Q: What is the target, and where is its site?

A: It is a bacterial protein containing a chagasin domain, from proteinase inhibitor family I42. The site lies mainly on the loops and strands near its N-terminus.

Q: Here is the target sequence: MLELNLQETNQIFLGERVTITLKEHGSVGIKSKAITNDESIISYVTSNFEYSNATIPMQPGGDGGHRTYVFKANKSGNTTITTQRIFRGRLEHEHNIDIIVTA

And here is the starting antibody Fv: VH: QVHLQQSGAELMKPGASVKISCKATGYTLTYHYTEWVKQRPGHGLEWLGEIFAYTDLVHYNEKFKGKATFTTDTSSNTAYMQLSSLTSEDSAVYYCSRKFGANFVQYWGQGTSVTVSS VL: DIVMTQATPSIPVTPGESVSISCRSNKSLLDINGFNDLYWFLQRPGQSPRLLIFRASFRLSGVPDRFSGSGSGTAFTLRISRVEAADVGIYFCLQYLQKPYTFGAGTKLELK

Folding the sequences together gives this model.
């Protein structure tokens, strides 16, 4: 699966699944969201979290990692996906990803 | 115009460390994955790993974990790779690249030659 | 790790000929989307690698149409029709399906 480009316009094929990977760190209060702005064009499928530190048992504050969001292109058209970094319940950063879906 | 400019050739002694730079122009490095690739004569190309500054994400090829360390300096729009505890097996040309993505382009630096001598 | 094999280390060619370069993997390169995550590069003497073909068969913008990629699963071919002197160099395949990403050993295209 291709990772979506955060800065430059993405071209993806109809039916293609693509990814966005964002930082999370629960003990620090860092959460993420990835939100489609048109579910009919591109829809959320699932997300999975991976720890950056694979050490077991987990050390205090070592719960940081990354969440990978999977989206599916359902219809040709232009839209955006909005990413959010949320710090302790407050929106800290927002970024729009430009998407073109082609048949 | 997108360009990746790498630092110049390095002649190093065994056991030393070296830091290779990869300066990006024409784009903001923070929002793109940067890959590192090793090329030795007779050994082809080896993917060393990738770094993504926007999320502080680093993936190392396990073969090079502990040997190579990736960092970025967003203020200078530059990616770095450090090689530690140099041996003759580290003598190679090292490339940085901007990872291929959904805009269907890829860019490579010109390469940095590292030579480890006795 | 996925092993990429290019069985032919070099191919001598006369300008104007057509040539095929083979690449095999020990695992299917089909992803969940039905794309083969197989990429073809050319490295000309003294230069960085240059991407030619992505997803087995898609030409990068600016790559001449005499370059074509084919194959699926574990067996892939790069075809070059009407070879030119500028096509001399080493051709690598790369899999982008699974980390660590791995290259074939390369096939050198040489003028006779």
């Amino acid at each position: 699966m291709l990772e979506l480009n955060l800065q430059e316009t993405n071209q993806i094929f109809l039916g293609e699944r693509v990814t966005i990977t964002l930082k999370e760190h629960g003990s620090v209060g860092i959460k993420s969201k990835a939100i489609t702005n048109d579910e009919s064009i591109i829809s959320y499928v699932t997300s999975n979290f991976e720890y950056s530190n694979a050490t077991i048992p987990m050390q205090p504050g070592g719960d940081g990692g990354h969440r990978t969001y999977v989206f599916k292109a359902n219809k040709s058209g232009n839209t955006t996906i909005t990413t959010q970094r949320i710090f302790r319940g407050r929106l800290e950063h927002e970024h729009n990803i430009d998407i073109i879906v082609t048949a | 115009q997108v360009h990746l400019q790498q630092s110049g050739a390095e002649l190093m002694k065994p056991g030393a460390s070296v830091k290779i730079s990869c300066k990006a122009t024409g784009y903001t490095l923070t929002y793109h994955y940067t890959e590192w690739v090793k090329q030795r004569p007779g050994h082809g190309l080896e993917w060393l790993g990738e770094i993504f500054a926007y999320t502080d994400l680093v993936h190392y090829n396990e073969k090079f974990k502990g040997k190579a360390t990736f960092t970025t300096d967003t203020s200078s729009n530059t990616a770095y790779m450090q090689l530690s505890s140099l041996t003759s097996e580290d003598s190679a040309v090292y490339y940085c690249s901007r990872k291929f993505g959904a805009n269907f382009v890829q860019y490579w630096g010109q390469g940095t030659s590292v030579t480890v001598s006795s | 790790d996925i092993v990429m094999t290019q069985a032919t280390p070099s191919i001598p060619v006369t300008p104007g000929e057509s040539v095929s370069i083979s690449c095999r993997s020990n695992k299917s390169l089909l992803d969940i989307n039905g794309f083969n995550d197989l990429y073809w590069f050319l490295q000309r003497p003294g230069q960085s690698p240059r991407l030619l073909i992505f997803r087995a068969s898609f030409r990068l913008s600016g790559v001449p149409d005499r370059f074509s990629g084919s194959g699926s699963g574990t067996a892939f071919t790069l075809r070059i029709s009407r070879v030119e002197a500028a096509d001399v160099g080493i051709y690598f395949c790369l899999q982008y399906l699974q980390k660590p990403y791995t290259f074939g050993a390369g096939t050198k295209l040489e003028l006779k």

How should I read your answers?

A: All structures and binding outcomes here are computed predictions, not measurements. H: and L: mark the antibody's heavy and light chains, target residues have no prefix, and numbering is sequential along each chain. Each design is compared with the parent, the best so far, and its swaps carry forward only if it does better.

Q: What do H:Y33K and L:D37E together do to affinity?

A: They are predicted to reduce it sharply. In the parent, H:Tyr33 rests against Glu3, while L:Asp37 only grazes Met1. Lysine might seem a natural partner for Glu3, but the variant cannot be placed reliably, so its contacts are unknown.

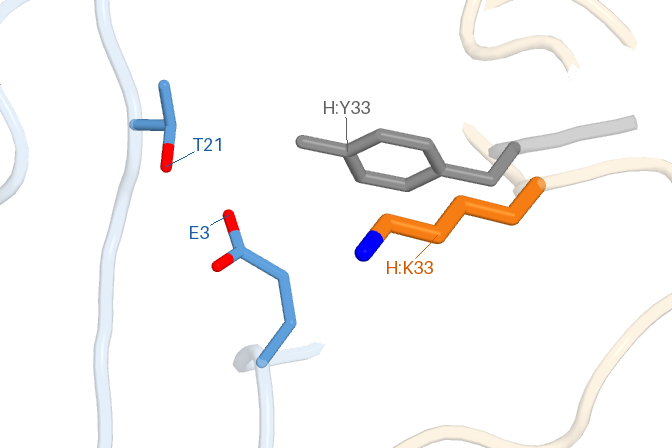
H:Y33K near Glu3 and Thr21, with the old side chain gray, the new one orange and target residues blue. These views use one predicted model apiece and draw its polar contacts as dashes; the text counts only contacts that most of the models share.

Q: With H:Y33H, H:R98H and L:R55K, is the binder stronger or weaker?

A: Much weaker, as modelled. The parent's H:Tyr33 meets Glu3, and H:Arg98 and L:Arg55 form salt bridges with Glu8 and Glu16. No dependable pose emerges; the replacements may serve these acidic residues poorly.

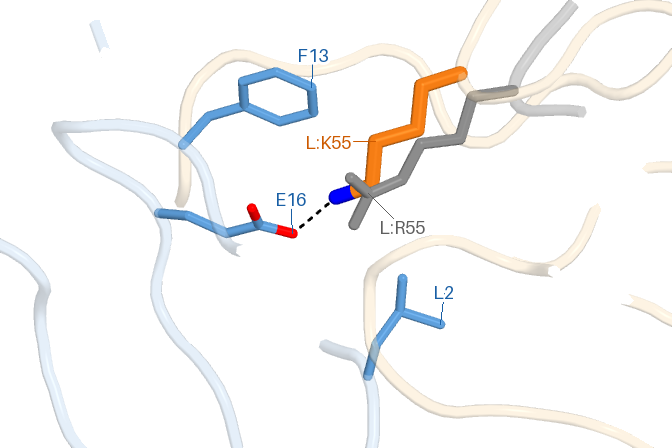
L:R55K beside target Leu2, Phe13 and Glu16.

Q: Would L:Y39W hurt binding?

A: No real effect is predicted. L:Tyr39 only brushes Leu2, and the larger tryptophan finds no lasting contact.

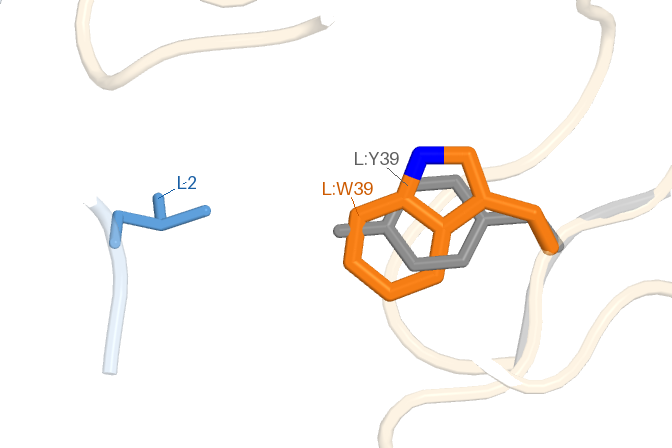
L:Y39W beside target Leu2.

Q: Should H:N103V keep, gain or lose binding?

A: It is expected to keep it. This CDR-H3 residue trades a hydrogen bond to Glu8 for packing against Asn5 and Glu8, while H:His32 gains a hydrogen bond to Asn5. The changes seem to balance.

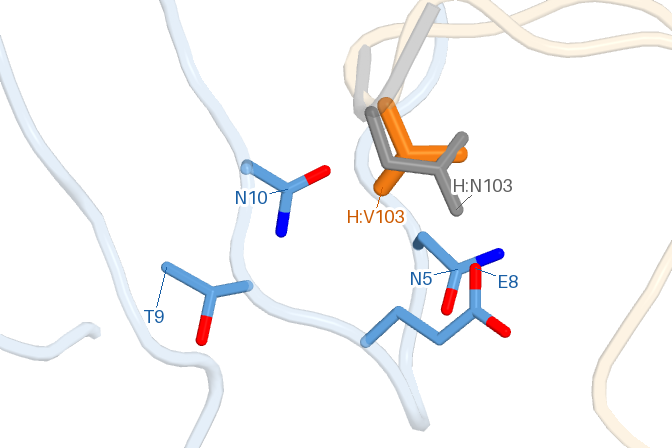
H:N103V with target Asn5, Glu8 and Asn10.

Q: Is combining H:F52Y and H:A102T neutral?

A: No, it is predicted to help, and this becomes the parent. The H:52 ring shifts from Leu6 to Glu3. H:Ala102 touched Asn10 and made a backbone bond with Gln11; threonine nestles among Leu2, Leu4, Asn10 and Ile12 and hydrogen-bonds to Asn10. Its methyl and hydroxyl plausibly suit that mixed surface, though neither swap is tested alone.

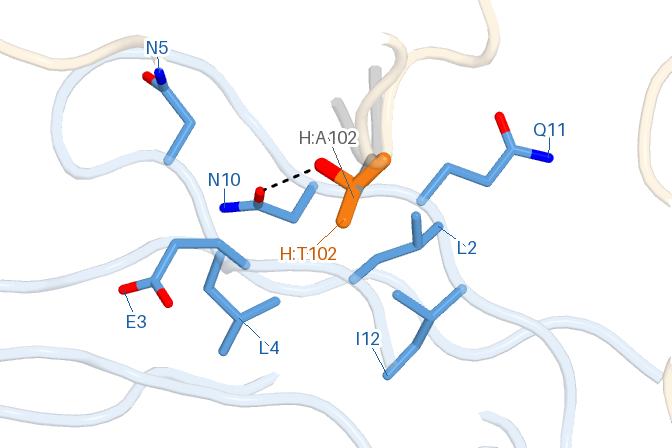
H:A102T among target Leu2, Leu4, Asn10 and Ile12.

Q: What happens to affinity with H:R98N, H:F104N and L:N33F?

A: Predicted affinity drops steeply. In the parent, H:Arg98 pairs with Glu8, H:Phe104 lies against Gln11 and Phe13, and L:Asn33 hydrogen-bonds to Arg17's backbone. Removing a charge, a ring and a polar group together may be too much, but there is no trustworthy pose to inspect.

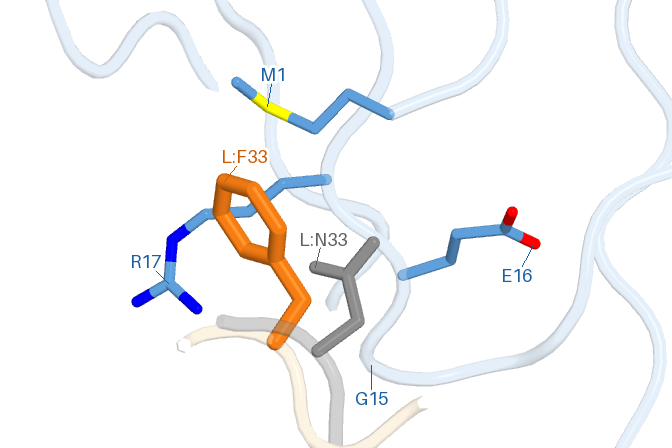
L:N33F, overlaid on the parent's pose, near target Glu16 and Arg17.

Q: Does H:G101S make a stronger binder or a weaker one?

A: Neither, by prediction. Glycine skims Leu2, and serine only skims Leu2 and Glu3, apparently adding little.

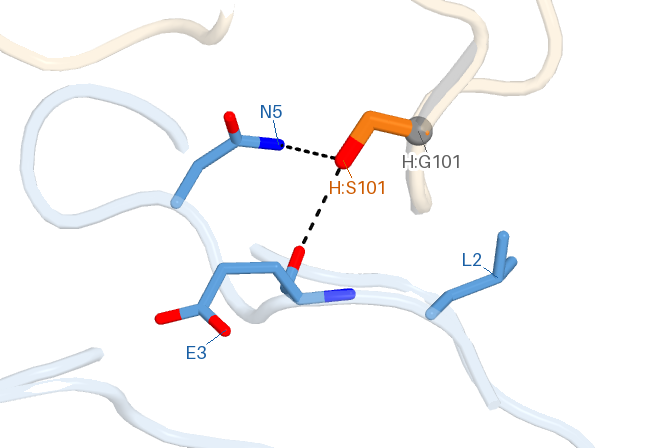
H:G101S near target Leu2, Glu3 and Asn5.

Q: Would L:N33D hurt binding?

A: No, it is predicted to help, and it joins the parent. Aspartate keeps asparagine's packing against Glu16 and Arg17 and its bond to Arg17's backbone, then adds salt bridges to Arg17 and Lys72. Adding charge without changing size seems to outweigh losing the bridge between H:Arg98 and Glu8.

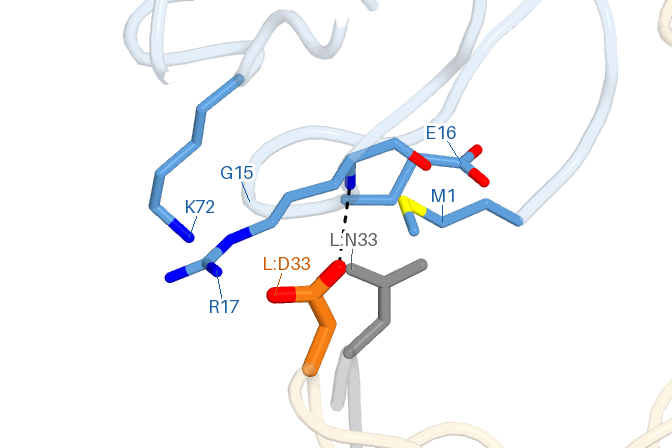
L:N33D with target Glu16, Arg17 and Lys72.

Q: Do H:Y54T, H:T55V and H:T102G together keep, gain or lose binding?

A: They are expected to lose some. H:54 leaves Leu6, while H:55 stays against Thr21 and Leu22. H:Gly102 makes backbone bonds with Glu3 and Gln11 but gives up threonine's hold on Leu2 and Asn10. Lost side-chain packing is a plausible cause.

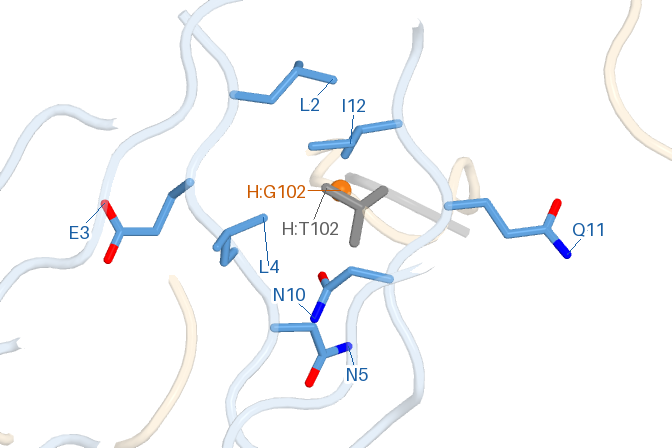
H:T102G near target Leu2, Glu3, Asn10 and Gln11.

Q: Is the set H:F100R, H:F104D and L:F58Y neutral?

A: No, it is predicted to be very detrimental. H:100 loosens from Leu2, and L:58 loses Phe13. H:104, formerly against Gln11 and Phe13, now puts a negative charge near Glu8. Repulsion and lost hydrophobic contact may both contribute.

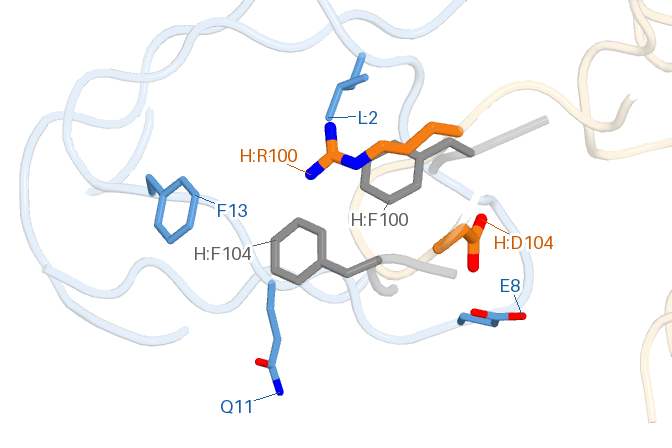
H:F104D and H:F100R with target Leu2, Glu8, Gln11 and Phe13.

Q: What does H:R98Y do to affinity?

A: It greatly reduces predicted affinity. Arginine hardly reaches Glu8 in this parent and tyrosine makes no stable contact, so direct contacts explain little. H:Thr102 loses its Asn10 packing and Gln11 backbone bond, suggesting that arginine supports the loop's shape.

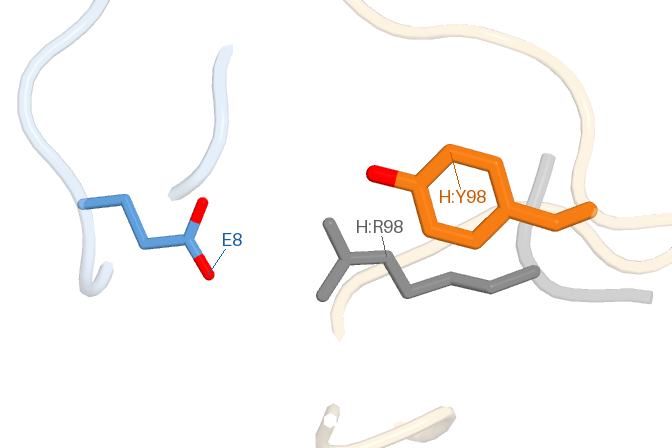
H:R98Y near target Glu8.

Q: Is a design with H:Y31K and L:D33N stronger or weaker?

A: Weaker, as computed. H:31 keeps Leu6 and Gln7 but loses His95 and its backbone bond to Asn5. L:Asn33 gives up the bridges to Arg17 and Lys72, undoing an earlier gain, which probably explains at least part of the decline.

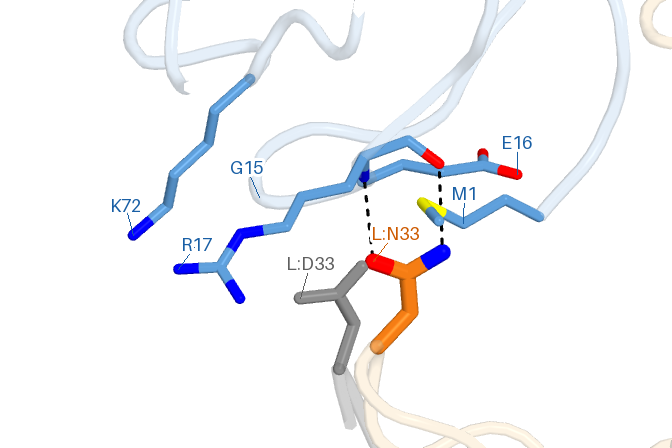
L:D33N with target Arg17 and Lys72.

Q: Would H:T55L, H:T102H and L:R55K hurt binding?

A: Yes, they are predicted to hurt badly. H:Leu55 keeps threonine's partners, and H:His102 still bonds to Asn10 and Gln11, though it leaves Leu2. L:Lys55 loses arginine's Leu2 packing and Glu16 salt bridge. That makes lysine a suspect despite its conserved charge, but its effect is not isolated.

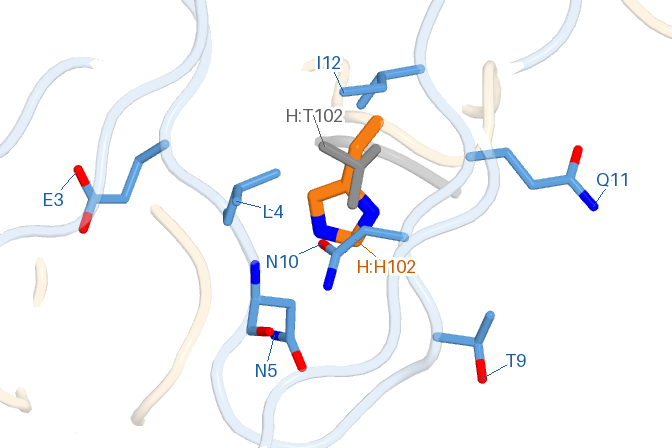
H:T102H among target Leu4, Asn5, Asn10 and Gln11.

Q: Should H:Y54R with L:D33N keep, gain or lose binding?

A: A large loss is expected. H:Arg54 retains Leu6 and adds a salt bridge to Glu3 and a bond to Thr21's backbone. However, L:33 loses its salt bridges and H:Thr102 its Gln11 bond. The contacts do not fully explain so large a drop.

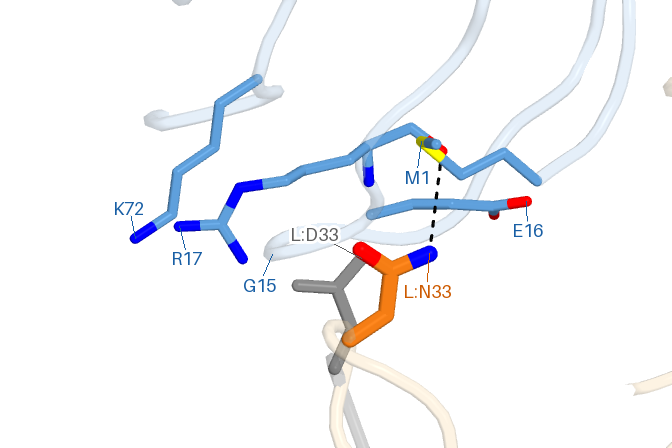
L:D33N beside target Glu16, Arg17 and Lys72.

Q: Is L:D33E neutral?

A: No, it is modelled as detrimental. Glutamate still lies against Glu16 and Arg17, but the salt bridges and the bond to Arg17's backbone disappear. Its extra methylene probably carries the charge out of position.

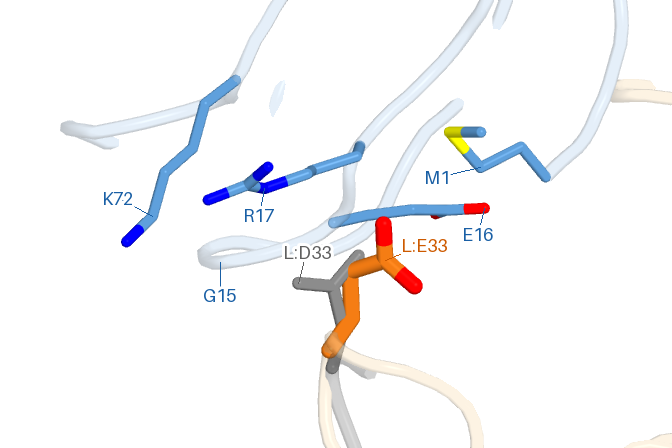
L:D33E near target Glu16, Arg17 and Lys72.

Q: What does H:T55V alone do to affinity?

A: It leaves predicted affinity about the same. Valine, similar in shape, keeps Thr21, Leu22 and Lys23 and adds His66, so threonine's hydroxyl appears dispensable.

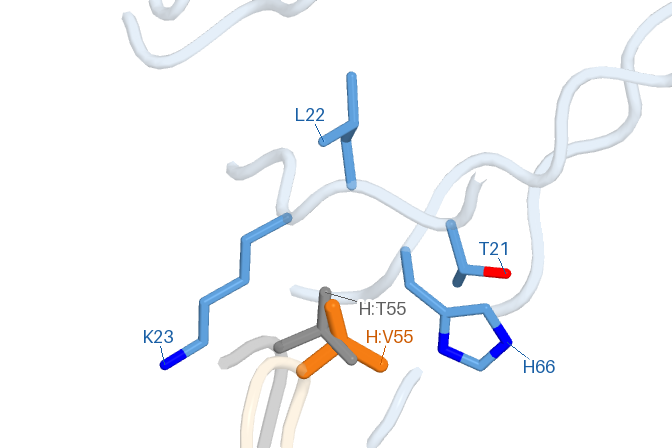
H:T55V with target Thr21, Leu22, Lys23 and His66.

Q: Do H:Y54D and L:F54G give a stronger or weaker binder?

A: A weaker one, by prediction. H:54 exchanges Leu6 packing for a salt bridge with Arg85, while framework position L:54 loses Phe13. The new bridge apparently cannot make up for the missing rings.

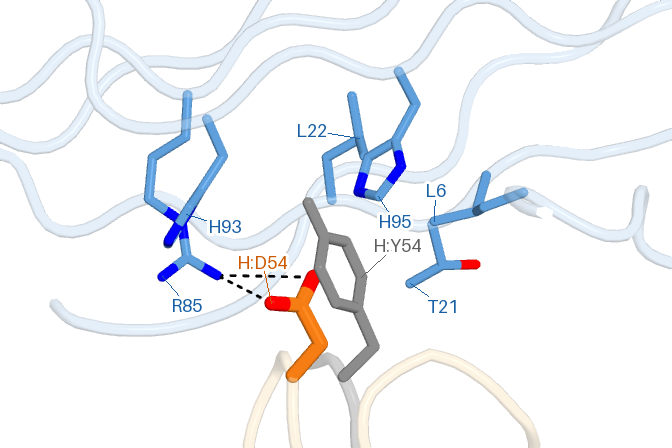
H:Y54D near target Leu6 and Arg85.

Q: Would H:T28D, H:T55V and L:D37E hurt binding?

A: No, they are predicted to help, and all are kept. H:28 only grazes Gln7 before and after, L:37 has no lasting contact either way, and H:Val55 adds His66 but was neutral alone. Elsewhere, H:Asn103 trades its Glu8 bond for bonds to the backbone of Thr9 and Gln11. The benefit may be indirect, and no single swap can claim it.

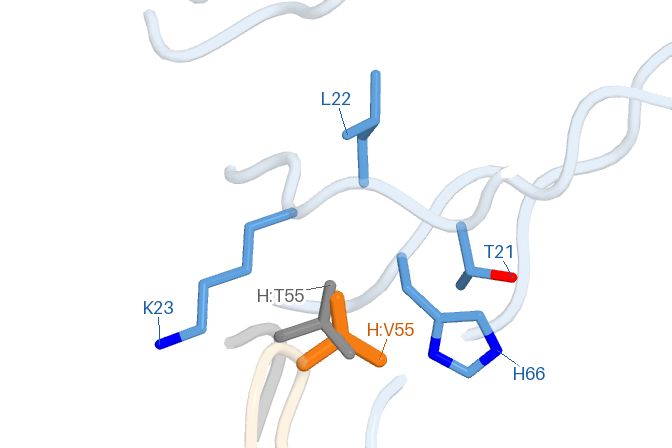
H:T55V beside target Thr21, Leu22, Lys23 and His66.

Q: Which design is best overall?

A: That one, carrying H:T28D, H:F52Y, H:T55V, H:A102T, L:N33D and L:D37E. It is predicted to bind far better than the start, with a confidently modelled interface.

Its sequence is: VH: QVHLQQSGAELMKPGASVKISCKATGYDLTYHYTEWVKQRPGHGLEWLGEIYAYVDLVHYNEKFKGKATFTTDTSSNTAYMQLSSLTSEDSAVYYCSRKFGTNFVQYWGQGTSVTVSS VL: DIVMTQATPSIPVTPGESVSISCRSNKSLLDIDGFNELYWFLQRPGQSPRLLIFRASFRLSGVPDRFSGSGSGTAFTLRISRVEAADVGIYFCLQYLQKPYTFGAGTKLELK

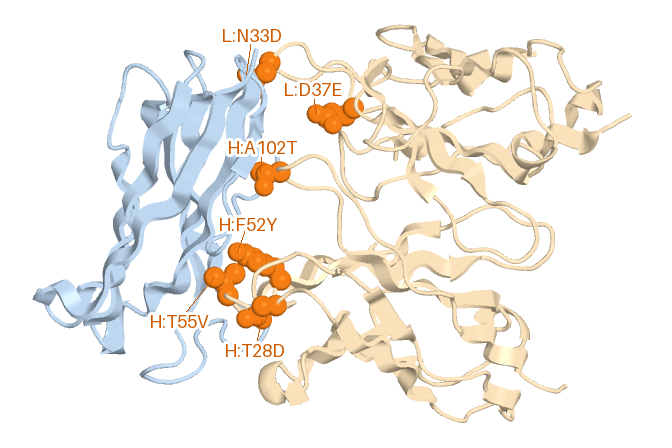
The final complex, with the target pale blue, the binder pale orange and side chains that differ from the start as orange spheres.

Q: What does this target want from a binder?

A: The predictions favor precisely placed charges: aspartate at L:33 for Arg17 and Lys72, and probably arginine at L:55 for Glu16. They favor keeping H:Arg98, perhaps for loop shape, while either valine or threonine suits H:55.

From combined swaps, and so less certainly, they favor threonine at H:102 beside Asn10 and broad aromatic cover: tyrosines at H:31 and H:54 on Leu6 and at H:33 and H:52 on Glu3, H:Phe100 on Leu2, and H:Phe104, L:Phe54 and L:Phe58 around Phe13.

They disfavor trading those rings for small or charged residues, even when a new salt bridge appears, and lengthening the acidic side chain at L:33.